Substitutions in a minibinder designed against a PD(D/E)XK endonuclease domain-containing protein

The target was a PD(D/E)XK endonuclease domain-containing protein from Persicobacter diffluens.

Target sequence: MLFTQCINHKGLVGLAASWLKRRKPSNQISCTEVFTELVTINNTGEIPDVIGFNYWTSVVVEVKTSRADFLRDRKKPFRQEPIKGMGEFRYYCVPKGLVKKDELPNSWGLLEYDSGKLVCSLLPERMKSNAVEERIFLLSALRRLKK

Starting sequence of the 94-residue minibinder: GVERQFRIRAADLAYIFESFEALAKRMAPGIPLNAPGIPPEEITEESARRQLAAMKEFAARVKDKELKSAFTDHAGDFEGMLATFEDLLRERRQ

Backbone model:
Amino acid sequence: MLFTQCINHKGLVGLAASWLKRRKPSNQISCTEVFTELVTINNTGEIPDVIGFNYWTSVVVEVKTSRADFLRDRKKPFRQEPIKGMGEFRYYCVPKGLVKKDELPNSWGLLEYDSGKLVCSLLPERMKSNAVEERIFLLSALRRLKK
Amino acid sequence: GVERQFRIRAADLAYIFESFEALAKRMAPGIPLNAPGIPPEEITEESARRQLAAMKEFAARVKDKELKSAFTDHAGDFEGMLATFEDLLRERRQ
Repeated sequence: MLFTQCINHKGLVGLAASWLKRRKPSNQISCTEVFTELVTINNTGEIPDVIGFNYWTSVVVEVKTSRADFLRDRKKPFRQEPIKGMGEFRYYCVPKGLVKKDELPNSWGLLEYDSGKLVCSLLPERMKSNAVEERIFLLSALRRLKK
Repeated sequence: GVERQFRIRAADLAYIFESFEALAKRMAPGIPLNAPGIPPEEITEESARRQLAAMKEFAARVKDKELKSAFTDHAGDFEGMLATFEDLLRERRQ
């Protein structure tokens, strides 16, 4: 099965961020504010690769370029107890073929990289997010912009 | 399955419209929103299209630039989800 792509984690993070900003056919939700790899003060240990917000929701994209890292991520406490995690809509973003749909945590969607673009192969279900952590995240981001 | 995906997308449409309606009531109460909220199990392609049209008409009447942008983007998210819902309807017919 073809899955090999000449794209690394940073490149895929960039594509996912752009994907969240655009209203392309494969993205039903557009975010006005998108942050990548922003390390913040937090209570759960979650540092999203990509997180986006608009006035009514939040979206998290977790980028994995290796199967081992995907399996490790599945076991994190905020994946095991989803209400601790950020994002009402959540995706894993991977090179095509790295992950099967039935391996995803419940309600997570899947973005697959193939030939220079991302394709949404599984849409997420809306989840209740950790709004307190999202507030802390946004406050931290705001403070950095004001400096 | 297709039926589960249909229910999830209908629930998403209802949630997006409800969020729009709440924002409209709080921030632009003088502008009418000319479509009702509809329970997910009652949403049809036609009712959702009427909701989208009403959202766009509403956003066009908002004068404040930032608020207008928020309503316009909100309607765009509904439109994108509606396209997914319509795709599922075509799939069900097969």

All structures and binding outcomes described here were predicted by computation rather than measured.

The first variant, G80K in helix 3 of the binder, underperformed the starting design in silico. Gly80 had only grazed target Gln28, and with lysine there the complex could not be modelled confidently. A long, charged side chain may have been hard to accommodate, although so faint a contact explained little. The starting design remained the baseline, the best design so far and the one on which the next variant was built.

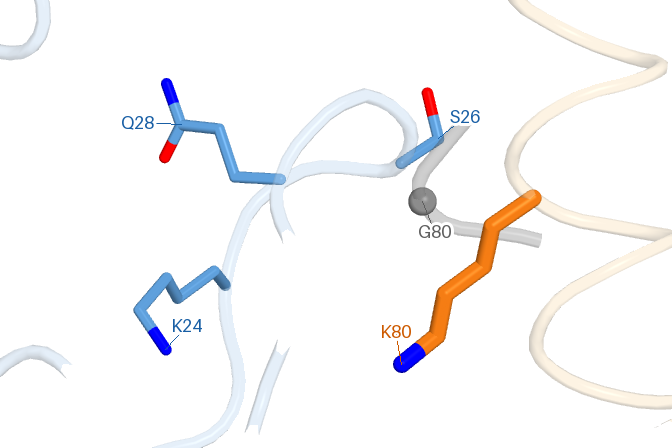
G80K is shown near target Lys24, Ser26 and Gln28, with the old side chain in gray, the new one in orange and target residues in blue. These views use one predicted model apiece and draw its polar contacts as dashes; a bond that most other predictions lack is treated as absent in the text.

Y15E, in helix 1, lowered predicted affinity. Binder Tyr15 had rested against target Trp56 and Arg126 and hydrogen-bonded to Glu88 and Arg126. The variant had no reliable placement on the target. Glutamate could in principle pair with the arginine, but it lacks the ring's packing surface and might be repelled by Glu88.

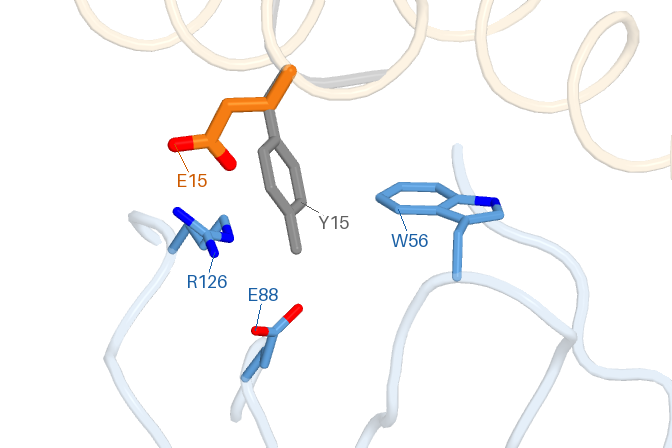
Y15E is overlaid on the baseline pose beside target Trp56, Glu88 and Arg126.

At the next position, I16F was predicted to impair binding. Binder Ile16 had also leaned on target Trp56, whereas the contacts of phenylalanine could not be established. Both residues are hydrophobic, which suggested that size and shape mattered here.

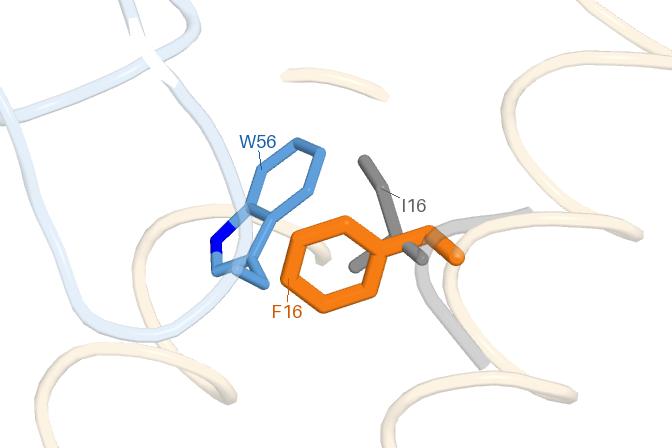
I16F is superimposed on the baseline pose next to target Trp56.

With D77L in helix 3, the modelled interaction became weaker. Binder Asp77 had formed a salt bridge with target Arg23, lain against Ile29 and Trp56, and hydrogen-bonded to Asn54, Trp56 and the backbone of Ser30. A leucine side chain can make none of those polar interactions, which probably explains why no dependable complex emerged.

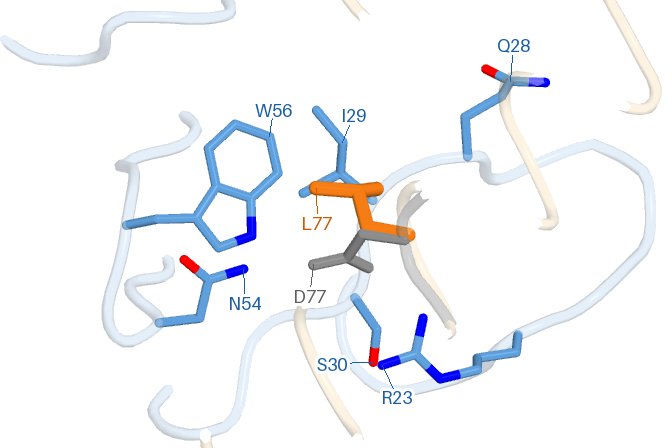
D77L is placed on the baseline pose among target Arg23, Ile29, Ser30, Asn54 and Trp56.

A variant combining R9E in helix 1 with D73L in helix 3 was computed to be unfavorable. Binder Arg9 had contacted target Leu123 and hydrogen-bonded to the backbone of Pro124. Binder Asp73 had engaged target Arg23 through a salt bridge and a hydrogen bond involving its own backbone. The new binding geometry was uncertain, and the effects of the two substitutions could not be separated.

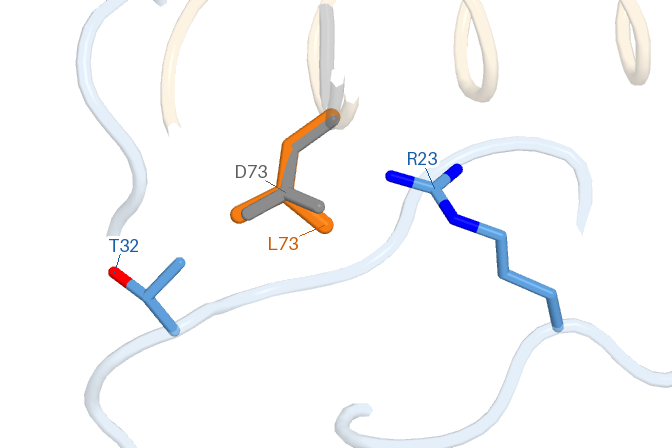
D73L is overlaid on the baseline pose near target Arg23 and Thr32.

R9E alone also underperformed in silico. No well-defined contacts replaced those of binder Arg9 with target Leu123 and Pro124. The charge reversal was thus enough to incur a penalty, perhaps because it brought a carboxylate near target Glu125.

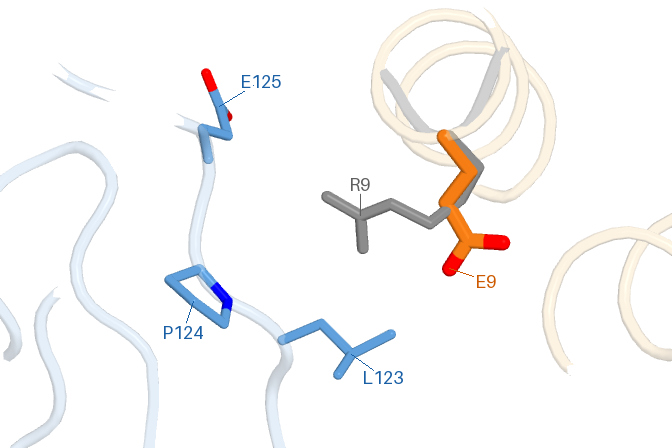
R9E is shown on the baseline pose with target Leu123, Pro124 and Glu125.

Together, S19L in helix 1 and A70Y in helix 3 gave lower predicted affinity. Binder Ser19 had only brushed target Trp56, while binder Ala70 had sat against target Tyr55. The variant could not be positioned with confidence. Both substitutions added bulk beside aromatic target residues, so crowding at either site was plausible.

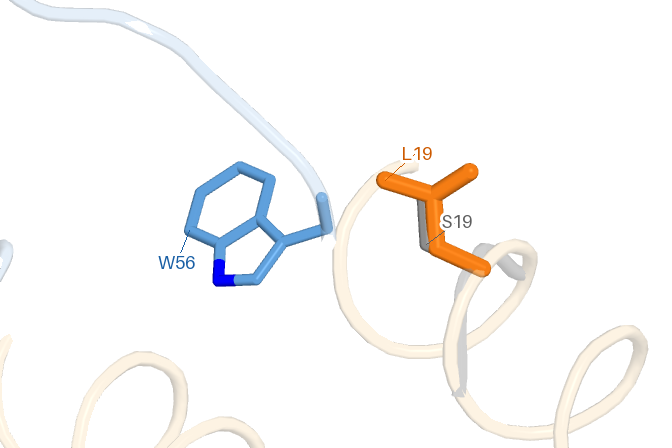
S19L is superimposed on the baseline pose beside target Trp56.

The pairing of I8E in helix 1 with M81V in helix 3 was predicted to impair binding. Binder Ile8 had lain against target Glu125 and binder Met81 against target Gln28, but the variant's interface was unresolved. Repulsion between glutamates could have contributed, as could the shorter reach and poorer helix propensity of valine.

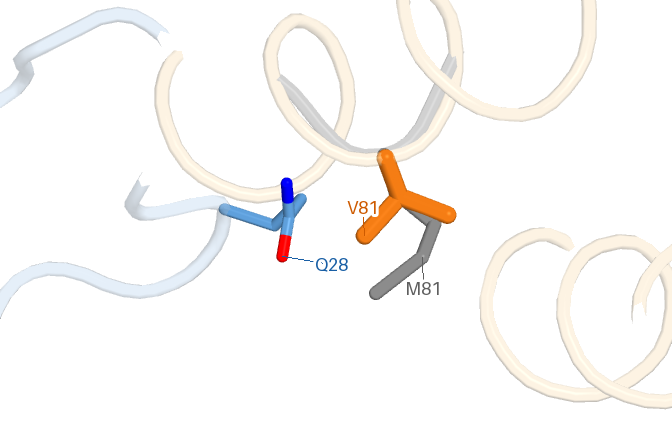
M81V is placed on the baseline pose next to target Gln28.

Y15G weakened the modelled interaction. Glycine removed the binder side chain that had reached target Trp56, Glu88 and Arg126, and no trustworthy arrangement was obtained. Taken with Y15E, this suggested that the tyrosine itself was valuable, though glycine may also have destabilized helix 1.

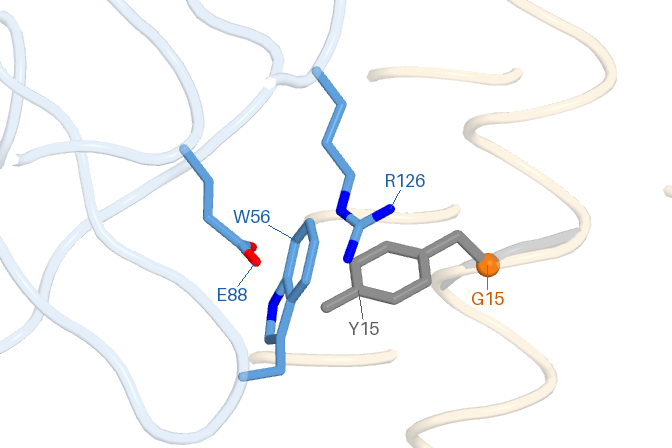
Y15G is overlaid on the baseline pose with target Trp56, Glu88 and Arg126.

Near the start of helix 1, R4E was computed to be unfavorable. Binder Arg4 had formed a salt bridge with target Glu125. The variant lacked a clear binding mode, consistent with the replacement of an attractive pair by like charges.

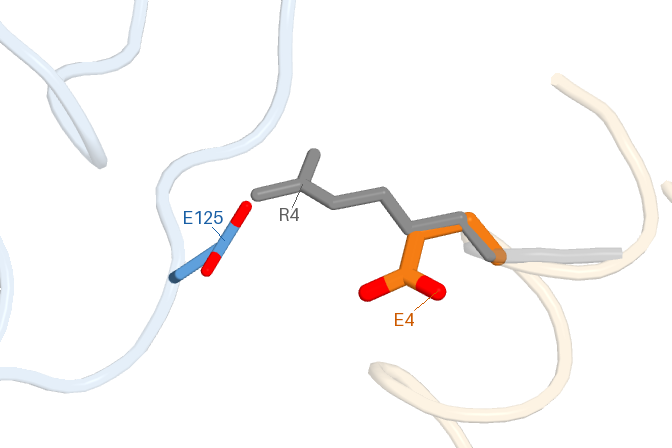
R4E is shown on the baseline pose beside target Glu125.

Predicted affinity was also lower with R4N. Asparagine is neutral and short, so it could not preserve the salt bridge to target Glu125, and the binder's placement was again uncertain. Losing the attraction therefore appeared costly even without added repulsion. None of the substitutions up to this point was carried forward.

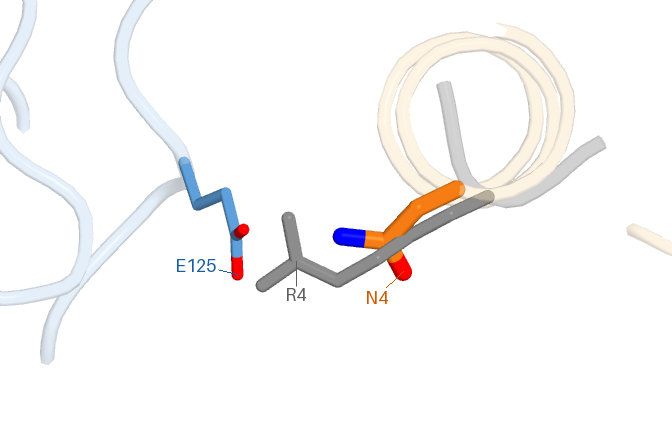
R4N is superimposed on the baseline pose near target Glu125.

A variant with S69R and D73H, both in helix 3, outperformed the baseline in silico by a wide margin. Binder Ser69 had made no consistent contact, and Arg69 only skimmed target Tyr55. Binder His73 gave up the aspartate's salt bridge to target Arg23, but hydrogen-bonded to the backbone of Ser30 and nestled against Ser30, Thr32, Asn54 and Tyr55. Elsewhere, binder Arg4 gained packing against target Glu125, binder Arg9 a hydrogen bond to target Gln28, and binder Met81 contact with target Ile29. The contacts pointed to histidine, whose ring offers both a flat surface and polar nitrogens, but neither substitution was tried alone. Both were carried into the new baseline.

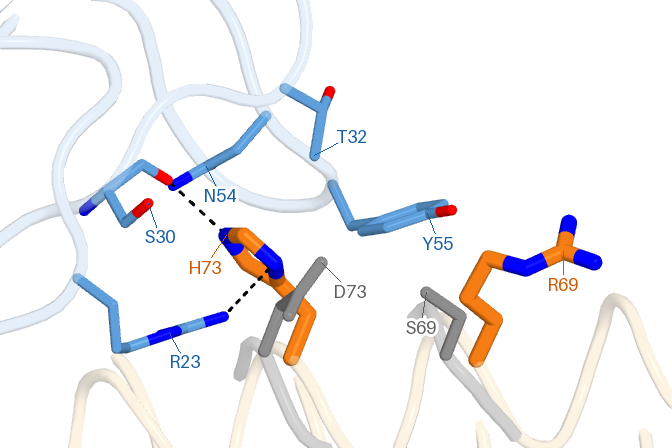
D73H and S69R are shown with target Arg23, Ser30, Thr32, Asn54 and Tyr55.

On this background, A70Y made the modelled interaction much weaker. The contact between binder Ala70 and target Tyr55 gave way to an unresolved interface. Now separated from S19L, the substitution was harmful by itself, presumably because helix 3 approached Tyr55 too closely to admit another ring at this position.

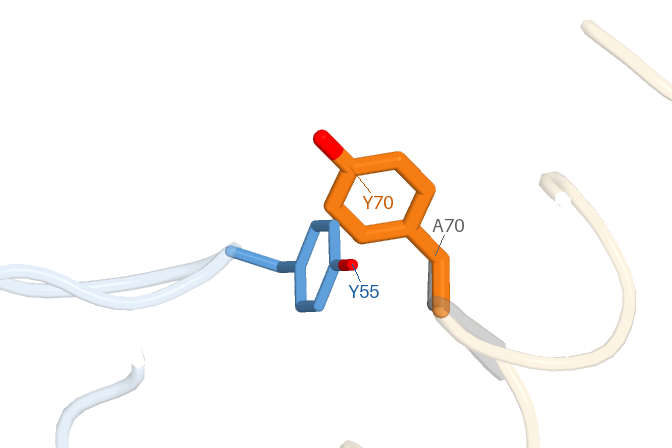
A70Y is overlaid on the baseline pose next to target Tyr55.

R9A was predicted to improve binding. In the current baseline, binder Arg9 had hydrogen-bonded to target Gln28 and lain against Gln28 and Leu123, whereas Ala9 kept only a light touch on Leu123. Nearby, binder Gln5 gained packing against target Leu122 and a hydrogen bond to the backbone of Leu123, and binder Ile8 also came to rest on Leu123. In exchange, binder Arg4 lost its packing against target Glu125, binder Tyr15 its hydrogen bond to target Glu88, and binder Met81 its contact with target Ile29. A small, neutral residue may have let helix 1 settle against the target without the negative charge that R9E had introduced. R9A joined the baseline.

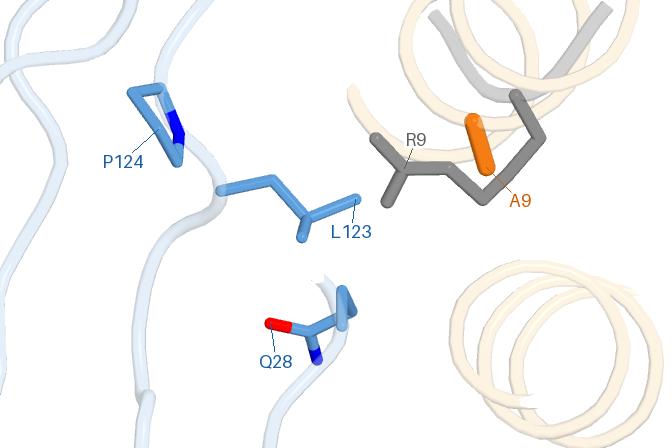
R9A is shown beside target Gln28, Leu123 and Pro124.

H73M sharply lowered predicted affinity. In this baseline, binder His73 had hydrogen-bonded to target Arg23 and the backbone of Ser30 while fitting against Ser30, Thr32, Asn54 and Tyr55. Methionine yielded no reliable complex and was not retained. Its flexible, largely nonpolar side chain seemed a poor match for this polar site, a reading compatible with the earlier variant containing D73L.

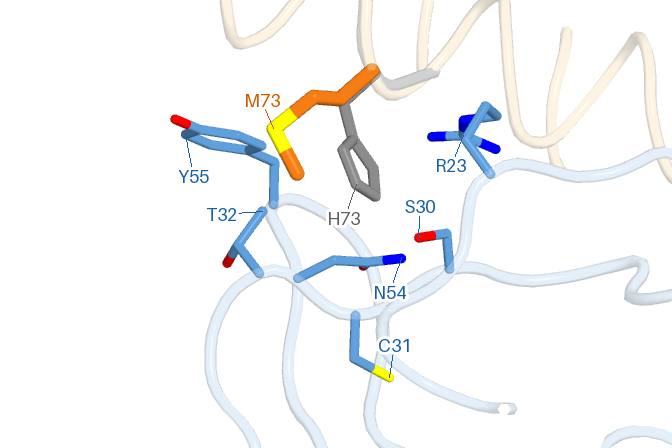
H73M is placed on the baseline pose among target Arg23, Ser30, Thr32, Asn54 and Tyr55.

With D12S in helix 1, the modelled interaction became stronger. Binder Asp12 had pressed against target Phe89, which Ser12 scarcely reached. No new contact accounted for the gain, but a smaller, neutral residue may have avoided the cost of partly burying a charge beside a hydrophobic ring. D12S was added to the baseline.

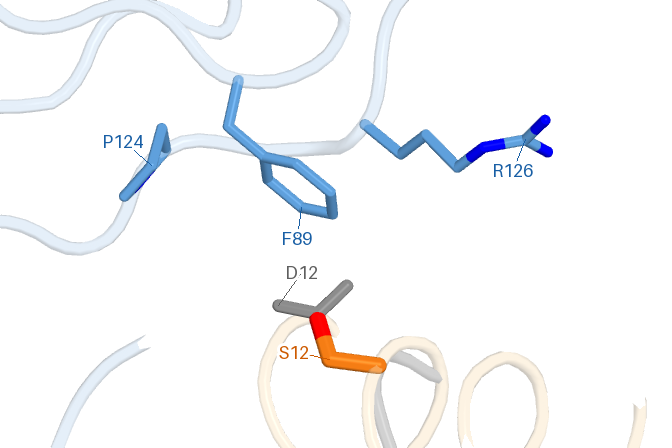
D12S is shown near target Phe89, Pro124 and Arg126.

Q5M, also in helix 1, was computed to be strongly unfavorable. Binder Gln5 had lain along target Leu122 and Leu123 and hydrogen-bonded to the backbone of Leu123. Although methionine is similar in length and generally suits leucine neighbors, the variant could not be placed reliably. This suggested that the hydrogen bond from the glutamine amide mattered more than added hydrophobicity.

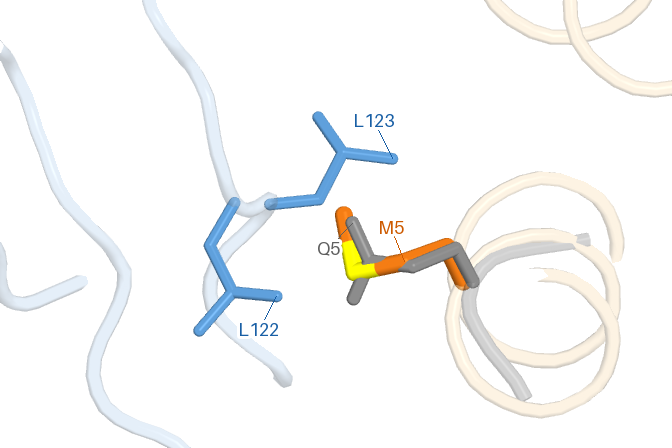
Q5M is superimposed on the baseline pose beside target Leu122 and Leu123.

A variant carrying D77V and G80T in helix 3 greatly underperformed in silico. Binder Asp77 had maintained its salt bridge to target Arg23 and its network with Ile29, Ser30, Asn54 and Trp56, while binder Gly80 had made glancing contact with target Asn27 and Gln28. The variant's contacts could not be determined. Loss of the carboxylate or added bulk at position 80 could each have contributed, in line with D77L and G80K, and both new residues are beta-branched and less suited to helices. Neither was kept.

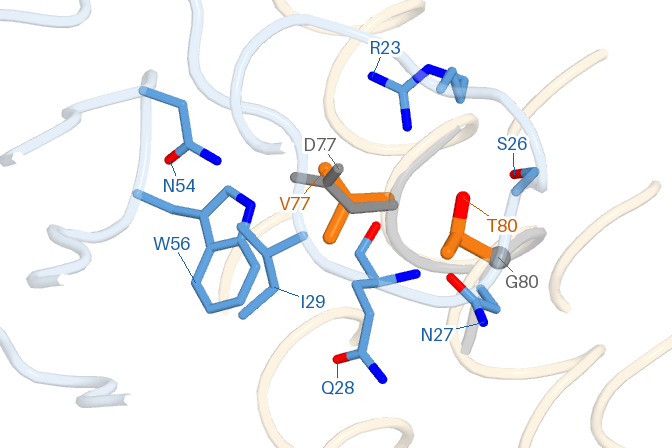
D77V and G80T are overlaid on the baseline pose near target Arg23, Asn27, Gln28, Ile29, Asn54 and Trp56.

The best design overall carried R9A, D12S, S69R and D73H. It far outperformed the starting design in silico, and its interface was predicted with confidence.

Final sequence: GVERQFRIAAASLAYIFESFEALAKRMAPGIPLNAPGIPPEEITEESARRQLAAMKEFAARVKDKELKRAFTHHAGDFEGMLATFEDLLRERRQ

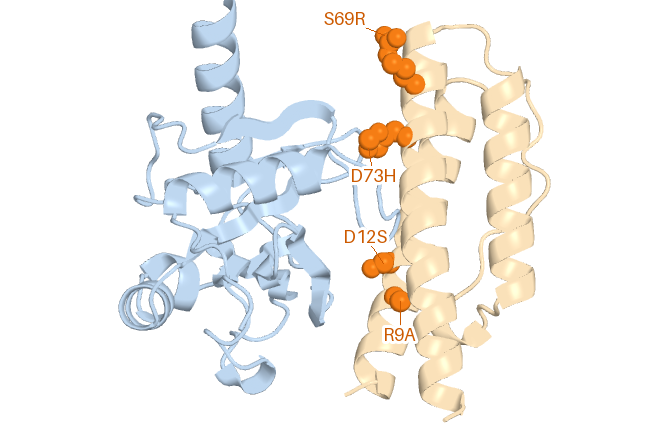
The whole final complex is shown with the target in pale blue, the binder in pale orange and the side chains that differ from the start as orange spheres.

Overall, the predictions favored a binder that laid helices 1 and 3 across a target surface made mostly of loops. On helix 3, they favored histidine at position 73 and aspartate at 77, supplying hydrogen bonds, packing and a salt bridge around target Arg23, Ser30, Asn54, Tyr55 and Trp56. Small residues were preferred at binder positions 70 and 80. Binder Arg69 accompanied His73, but its own contribution remained unknown. In the final model, binder His74 also met target Trp56, the backbone of binder Gly76 hydrogen-bonded to target Arg23, and binder Met81 and Thr84 rested on target Leu123, although none of these positions was varied alone.

On helix 1, the predictions favored a positive Arg4 opposite target Glu125, the amide of Gln5 at the backbone of target Leu123, and aromatic Tyr15 and aliphatic Ile16 against target Trp56, with binder Ile8 adding packing on target Leu123 and Glu125. Small, neutral side chains did best at binder positions 9 and 12, even though they touched the target less. The changes to avoid in the binder, by these predictions, were new negative charge near target Glu125, extra bulk at positions 16, 70 and 80, loss of the ring at 15, and nonpolar replacements for the hydrogen-bonding residues at 5, 73 and 77.